# Substitutions in a minibinder against a Lokiarchaeota cofactor biosynthesis domain protein

The target is a protein from Candidatus Lokiarchaeota that contains a dinitrogenase iron-molybdenum cofactor biosynthesis domain. Its site is a largely helical surface flanked by loops, where a 94-residue minibinder sits through its N-terminal loop and helices 1 and 4.

Target sequence: MEMKKMSRMIGVPSDGPDLSDQISEHFGHAHYFLGIKLIDHSYEKVFSIPNEGHSSCMEPVMNMKKREVTDMIVGGIGGRPFMGFNQVGINLHLGVQGKSVDDNVKLLLEGKLKPLNGPSCSGGTAQSHSH

Starting binder sequence: QSFRDFFSPEEQFEFAEMFGEFLLDFLEREGISVDEFRERLERARRENADNLREYLRDLERIVEEFLRRNELSERARRQVERFLRMIRAMRREQ

In silico complex, binder last:
Amino acid sequence: MEMKKMSRMIGVPSDGPDLSDQISEHFGHAHYFLGIKLIDHSYEKVFSIPNEGHSSCMEPVMNMKKREVTDMIVGGIGGRPFMGFNQVGINLHLGVQGKSVDDNVKLLLEGKLKPLNGPSCSGGTAQSHSH
Amino acid sequence: QSFRDFFSPEEQFEFAEMFGEFLLDFLEREGISVDEFRERLERARRENADNLREYLRDLERIVEEFLRRNELSERARRQVERFLRMIRAMRREQ
């Protein structure tokens, strides 16, 4: 059965404000969050917001939800924001590090990004859960 | 995948409040009156300031009643039900 209708808004943690910038290595290290609206098989950037720092990882998650983001492309993500996105119903896709936001959006449209079904943060055994 | 493994009680209060505020704003933009709903959500938080178990119990009741009393568009119903699902997930670990 084909999933249809819903407007799709892709959120991407990024090193810079433009589609040509690389995706962030990790959700928690993003300098910007970009929003890309998908229309059929085309897309356009509709927002770029700087990450001004947060006391809680839930703030960026809810900021994406408030902007109607439906899907995220991430280079990596810790367990806390992963759980947050899952609870608010935002789908997660594993992006290709070293590639631009633009390249990763194209890969998503081509069905070439793997879904994330769990956190991908490579923390040590003593890593804190505070982020 | 336990909520307790990732979120402290304080973070669970915060997340529920943030999602609640998102939901109220969403419903207002959909043209739905939220004055009573907002008051009940806010009262639940005030009356259960240090008791997450009771806060979540009250939230679940408030949201379930809101769903019963209002005819919602599919968009609105989906968001309210998402909030309810999150509350229930948190409750299962209390």

All structures and binding effects described here are computed, not measured. Each candidate is built on and compared with the template, the best design up to that point. Substitutions are always in the binder.

## F3I/F19Y

Binder Phe3, in the N-terminal loop, packs on target Met83 and Gln87, while Phe19 in helix 1 rests on target Val88. In the prediction, F3I/F19Y appears to improve binding, and the candidate becomes the template.

Ile3 keeps only the contact with Gln87, and Tyr19 stays on Val88. Tyrosine preserves the ring and adds a hydroxyl, but no new hydrogen bond appears. The contacts do not explain the gain, and neither substitution can take sole credit.

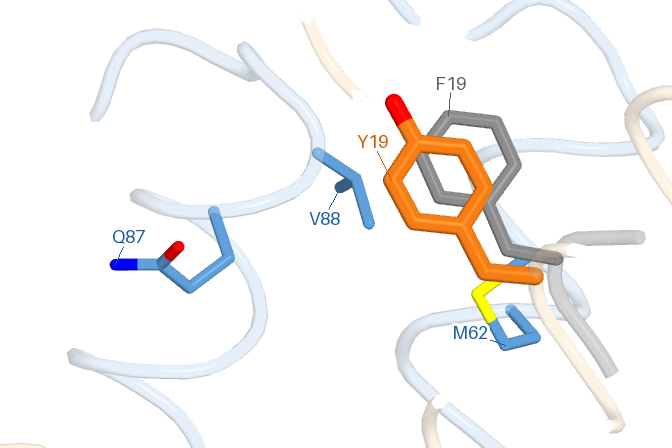
F19Y beside target Met62, Gln87 and Val88, with the old side chain in gray, the new one in orange and target residues in blue. Here and below, any dashes link polar atoms that lie close in one sampled model; a bond that most other predictions lack is treated as absent in the text.

## F22V

Binder Phe22, in helix 1, lies against target Met62, Lys65 and Lys66. Predicted binding after F22V improves greatly, and this candidate takes over as the template.

Val22 touches the same residues with much less bulk, and binder Arg29 and Arg75 now form salt bridges with target Glu68. The smaller side chain probably lets the binder settle where these arginines can reach the carboxylate.

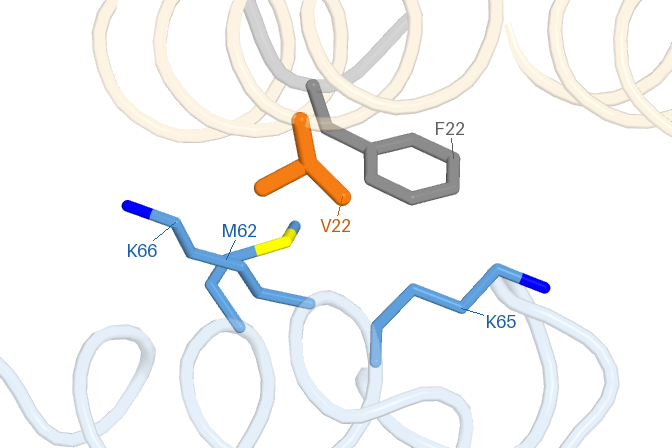
F22V with target Met62, Lys65 and Lys66.

## F15Y

In the template, Phe15 of helix 1 packs among target Met58, Met62, Gly84, Gln87 and Val88. The F15Y candidate is predicted to bind far worse and is set aside.

The variant cannot be placed on the target with confidence, so its contacts are unknown. A likely explanation is that this mostly nonpolar pocket offers neither room nor a good partner for an added hydroxyl.

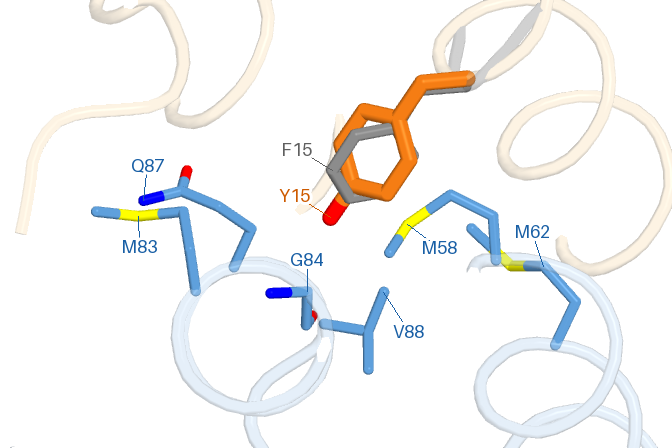
F15Y laid onto the earlier design's pose, with target Met58, Met62, Met83, Gly84, Gln87 and Val88.

## E14K/R82V

Binder Glu14 in helix 1 hydrogen-bonds to target Ser56. Arg82 in helix 4 packs on target Val88 and Gly89, close to the like charge of Lys65. The modelled interaction of E14K/R82V loses strength against the template, which stays in place.

Lys14 lies on Met58 without the Ser56 bond, and Val82 reaches only Val88. Binder Ile3, Glu11 and Tyr19 gain packing on target Met83, Met58 and Lys65, respectively. The lost hydrogen bond, the shorter reach at position 82, or both may outweigh these additions and the relief of charge repulsion.

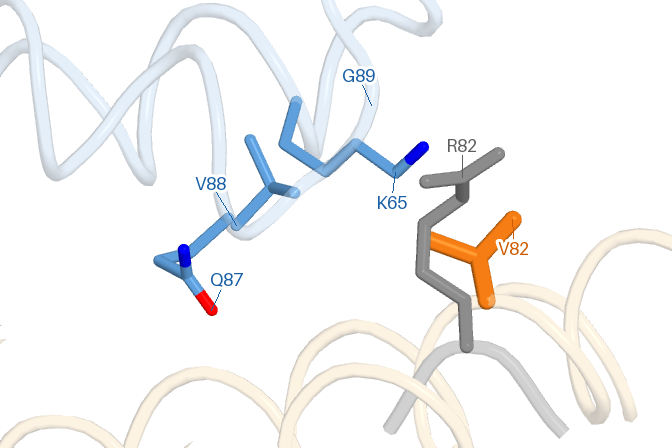
R82V with target Lys65, Gln87, Val88 and Gly89.

## E11W

Binder Glu11, in helix 1, forms a salt bridge with target Arg80. For E11W, the computed strength of binding shrinks sharply, and the template is kept.

No reliable binding arrangement emerges. Tryptophan removes the negative charge facing Arg80 and introduces a large ring, and either could disrupt the interface.

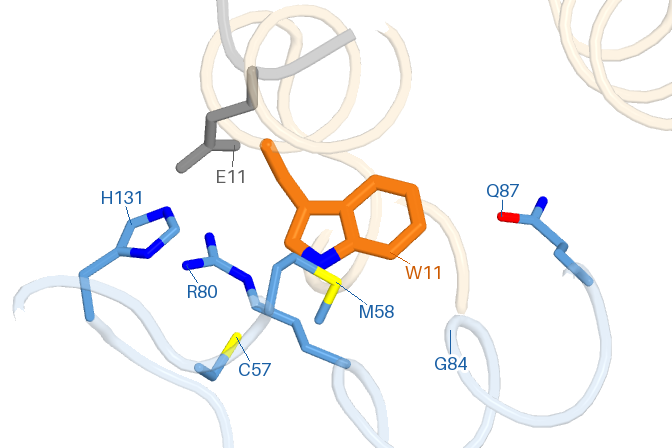
E11W with target Cys57, Met58, Arg80, Gly84, Gln87 and His131.

## E14N/Y19L

Binder Glu14 bonds to target Ser56, and Tyr19 covers target Met62 and Val88. For E14N/Y19L, the predicted result is a large loss relative to the template, so neither substitution is retained.

The position of this candidate on the target is uncertain. Asparagine is shorter than glutamate and uncharged, while leucine lacks the broad face of a ring. Either could matter, and their effects cannot be separated.

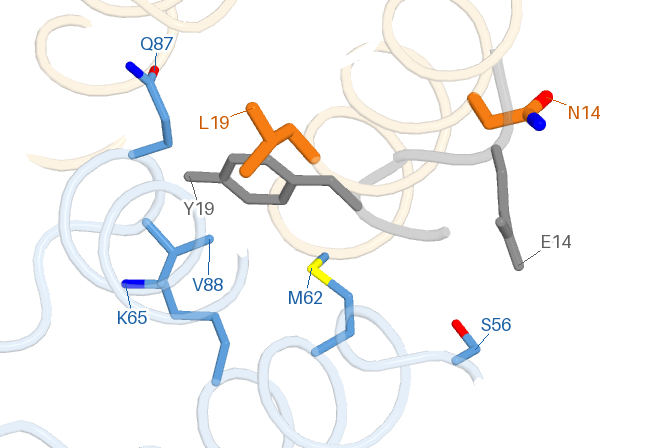
Y19L and E14N with target Ser56, Met62, Lys65, Gln87 and Val88.

## F26M/R82I

Binder Phe26, in helix 1, only grazes target Glu68, and Arg82 lies across target Val88 and Gly89. F26M/R82I appears to impair modelled binding severely and is not carried forward.

Met26 brushes Lys65, and Ile82 touches only Val88. Binder Tyr19 gains packing on Lys65, but Arg29 loses its salt bridge with Glu68. That loss and the missing Gly89 contact may both contribute.

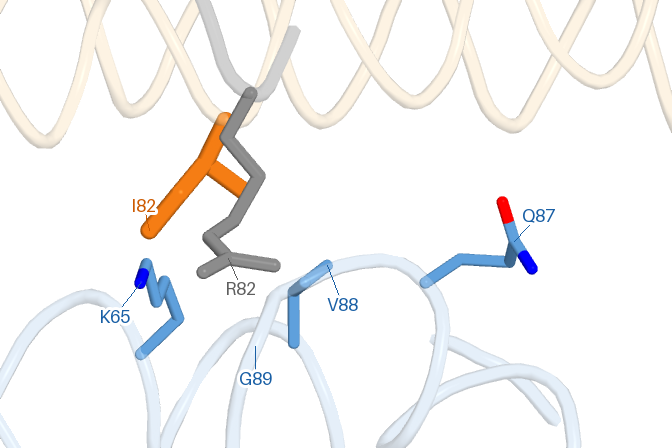
R82I with target Lys65, Gln87, Val88 and Gly89.

## E11V/F15M

Binder Glu11 pairs with target Arg80, and Phe15 fills the pocket between target Met58 and Val88. After E11V/F15M, predicted binding deteriorates greatly, leaving the template unchanged.

The complex has no dependable modelled geometry. Valine cannot form the salt bridge, and flexible methionine may fill the pocket less well than a rigid ring. The result agrees with the single substitutions at these positions but does not apportion the loss.

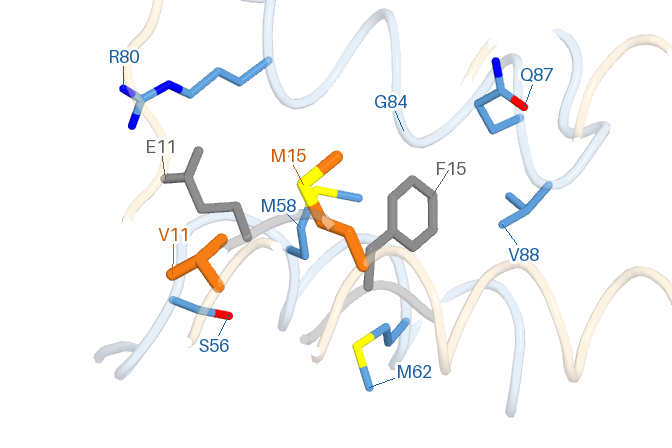
F15M and E11V with target Ser56, Met58, Met62, Arg80, Gly84, Gln87 and Val88.

## Q1L

Gln1, at the binder's N terminus, makes only glancing contact with target Phe82, Met83 and Pro119. The Q1L candidate is expected to bind about as well as the template and does not replace it.

Leu1 packs on Phe82. This nonpolar pairing is chemically reasonable, but a chain end may be too mobile to profit from it.

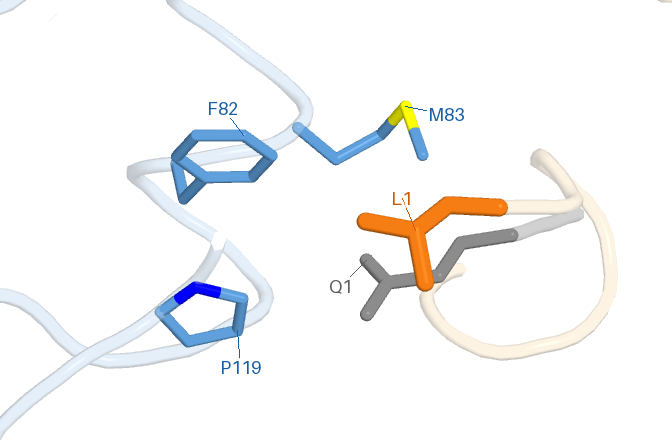
Q1L with target Phe82, Met83 and Pro119.

## F15W/R82S

Binder Phe15 occupies the pocket lined by target Met58, Met62, Gly84, Gln87 and Val88, and Arg82 rests on Val88 and Gly89. The predicted interaction of F15W/R82S loses much strength against the template, and the candidate is dropped.

Trp15 reaches target Val61 but gives up Gln87, while Ser82 scarcely meets Lys65 and Val88. Binder Tyr19 adds packing on Lys65. The larger ring may distort the fit, and serine leaves little packing at position 82, so either could be responsible.

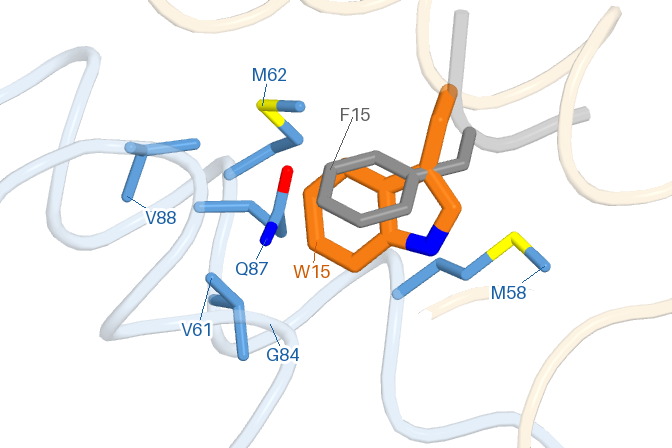
F15W with target Met58, Val61, Met62, Gly84, Gln87 and Val88.

## Y19F/R82A

Binder Tyr19 packs on target Met62 and Val88, and Arg82 on Val88 and Gly89. For Y19F/R82A, the expected strength of binding shrinks, so the template stands.

Phe19 keeps the tyrosine's contacts and adds Lys65, whereas Ala82 has no consistent contact. Every candidate that replaces Arg82 fares worse, suggesting that its long side chain is useful despite the nearby positive charge. Each also carries another substitution, however, and here the missing hydroxyl may contribute.

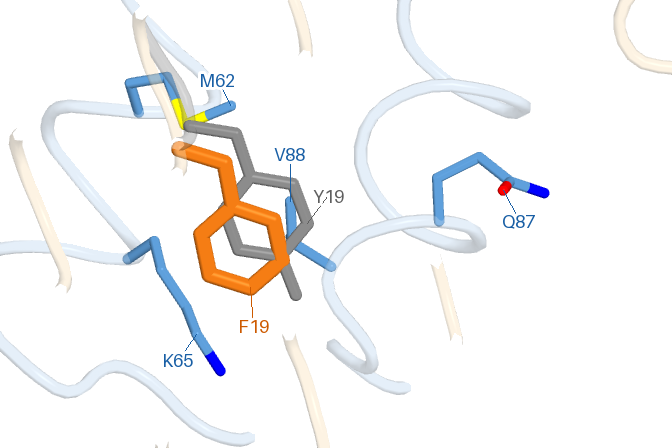
Y19F with target Met62, Lys65, Gln87 and Val88.

## Q1L/F6Y

Binder Gln1 skims target Phe82, Met83 and Pro119. Phe6, in the same loop, packs on target Gly79, Arg80 and Met83 and makes a backbone hydrogen bond to Arg80. For Q1L/F6Y, the computed result is parity with the template, which is retained.

Leu1 packs on Phe82 and Pro119, and Tyr6 preserves the ring's packing without the hydrogen bond. Because Q1L alone is also neutral, position 6 seems to tolerate a hydroxyl, unlike position 15.

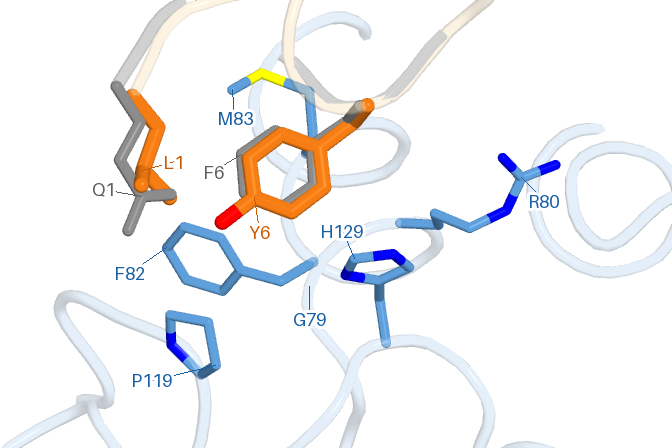
F6Y and Q1L with target Gly79, Arg80, Phe82, Met83, Pro119 and His129.

## I3F/A89Q

Binder Ile3 touches target Gln87, while Ala89 in helix 4 has no lasting contact with the target. I3F/A89Q appears to have no real effect on predicted binding and is not adopted.

Phe3 regains Met83, and Gln89 remains unengaged. Binder Phe7 trades target Met83 for Cys57, and Tyr19 adds Lys65. Position 3 seems to accept either hydrophobic residue, which hints that F19Y mattered more in the first candidate, although no variant isolates it.

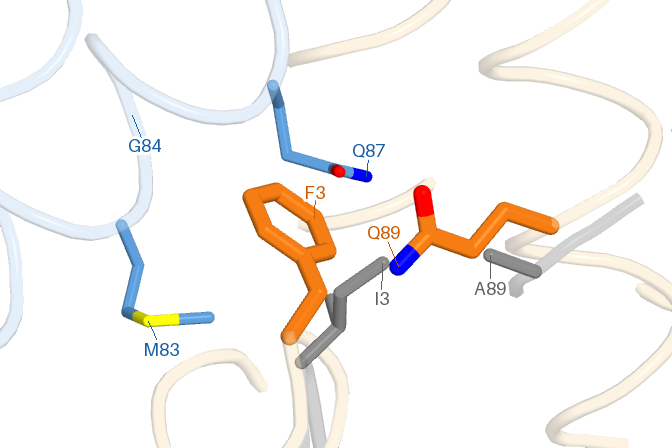
I3F and A89Q with target Met83, Gly84 and Gln87.

## F26D

Binder Phe26 sits at the edge of contact with target Glu68. Modelled binding after F26D deteriorates sharply, and the template is unchanged.

Asp26 places a negative charge near Glu68, and binder Arg75 loses its salt bridge to that residue. Repulsion between the carboxylates probably disturbs the charge pairing at this end of the interface.

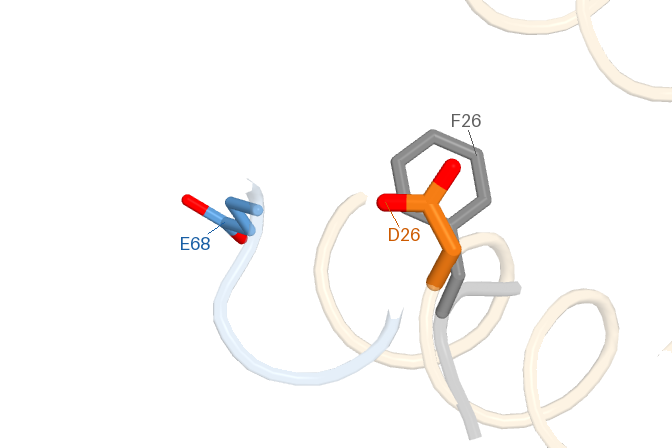
F26D with target Glu68.

## F26L/M86T

Binder Phe26 makes marginal contact with target Glu68, and Met86 in helix 4 packs on target Gln87. The F26L/M86T candidate is predicted to bind better and becomes the template.

Leu26 packs on Glu68, while Thr86 keeps its packing on Gln87 and hydrogen-bonds to both its side chain and its backbone. Binder Glu11 and Arg29 gain packing on target Met58 and Lys66, respectively. Binder Phe6 trades packing on Arg80 for Pro119, and Arg82 is no longer close to Lys65. A snugger fit at position 26 and a polar partner for Gln87 are both plausible sources of the gain.

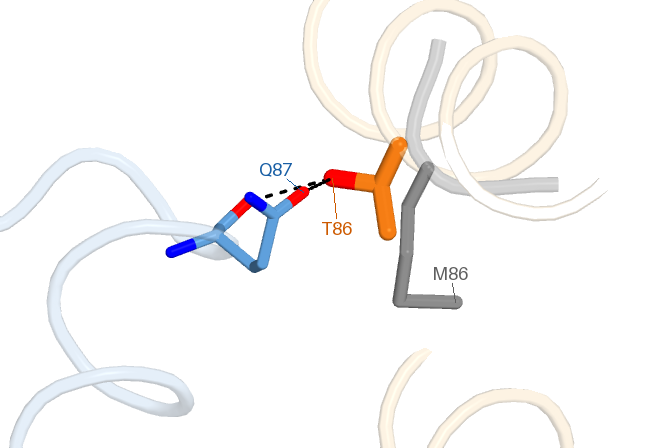
M86T with target Gln87.

## F6E/L26F

Binder Phe6 now packs on target Gly79, Met83 and Pro119, and Leu26 on Glu68. The computed interaction of F6E/L26F loses considerable strength against the template, and the candidate is discarded.

Glu6 keeps Gly79 and Met83 and forms backbone-mediated hydrogen bonds with Arg80, but loses Pro119. Phe26 again only grazes Glu68, and binder Arg29 no longer packs on Lys66. The new bonds apparently do not offset a charge on a nonpolar patch, looser packing at position 26, or both.

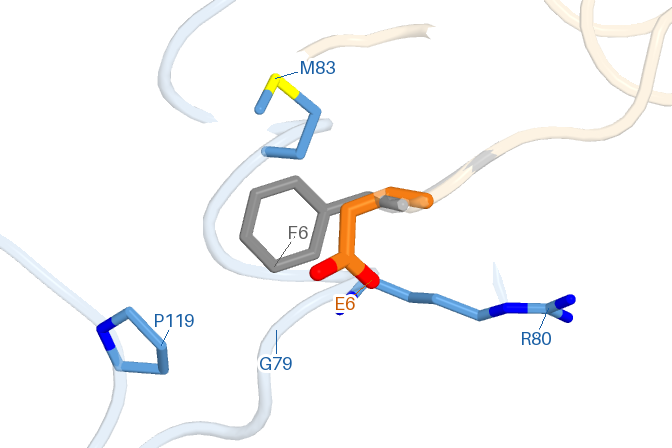
F6E with target Gly79, Arg80, Met83 and Pro119.

## Q1R

In this template, binder Gln1 lightly touches target Phe82, Met83, Asn117, Gly118 and Pro119. For Q1R, the predicted strength of binding persists at about the same level, and the template is kept.

Arg1 merely brushes Met83 and Pro119. Polar, nonpolar and positive residues all give similar results here, so the terminus probably contributes little.

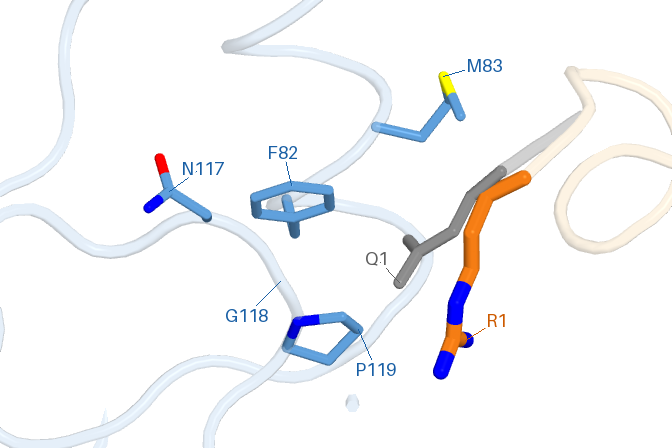
Q1R with target Phe82, Met83, Asn117, Gly118 and Pro119.

## The resulting design and the target's preferences

The best design carries F3I/F19Y/F22V/F26L/M86T. It is predicted to bind far better than the starting binder, and its interface is modelled with confidence.

Final binder sequence: QSIRDFFSPEEQFEFAEMYGEVLLDLLEREGISVDEFRERLERARRENADNLREYLRDLERIVEEFLRRNELSERARRQVERFLRTIRAMRREQ

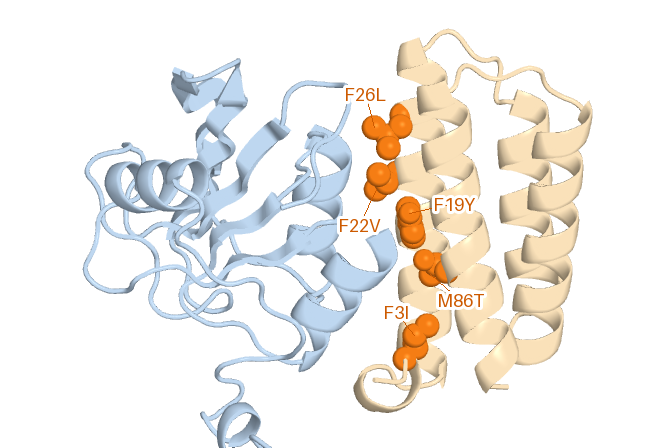
The whole final complex, with the target in pale blue, the binder in pale orange and side chains that differ from the start as orange spheres.

The predictions favor a hydrophobic face on helix 1 against target Met58, Met62 and Val88. That face has phenylalanine at binder position 15, an aromatic residue (preferably tyrosine) at 19, and compact valine rather than phenylalanine at 22. Met18 and the loop residue Phe7 extend the packing but were never varied. Position 6 suits phenylalanine or tyrosine against target Gly79 and Met83, while positions 1 and 3 appear permissive among the residues tried.

Around this core, the predictions favor Glu11 opposite target Arg80, and Arg29 and Arg75 opposite target Glu68. Support for the other positions comes only from paired substitutions: Glu14 facing Ser56, Leu26 on Glu68, Arg82 across Val88 and Gly89, and Thr86 bonded to Gln87.

The predictions argue most directly against a hydroxyl on the ring at position 15, a bulky uncharged replacement for Glu11, and an acidic residue at position 26. Less certainly, they also disfavor resizing Phe15, losing the rings at positions 6 and 19, and shortening Arg82.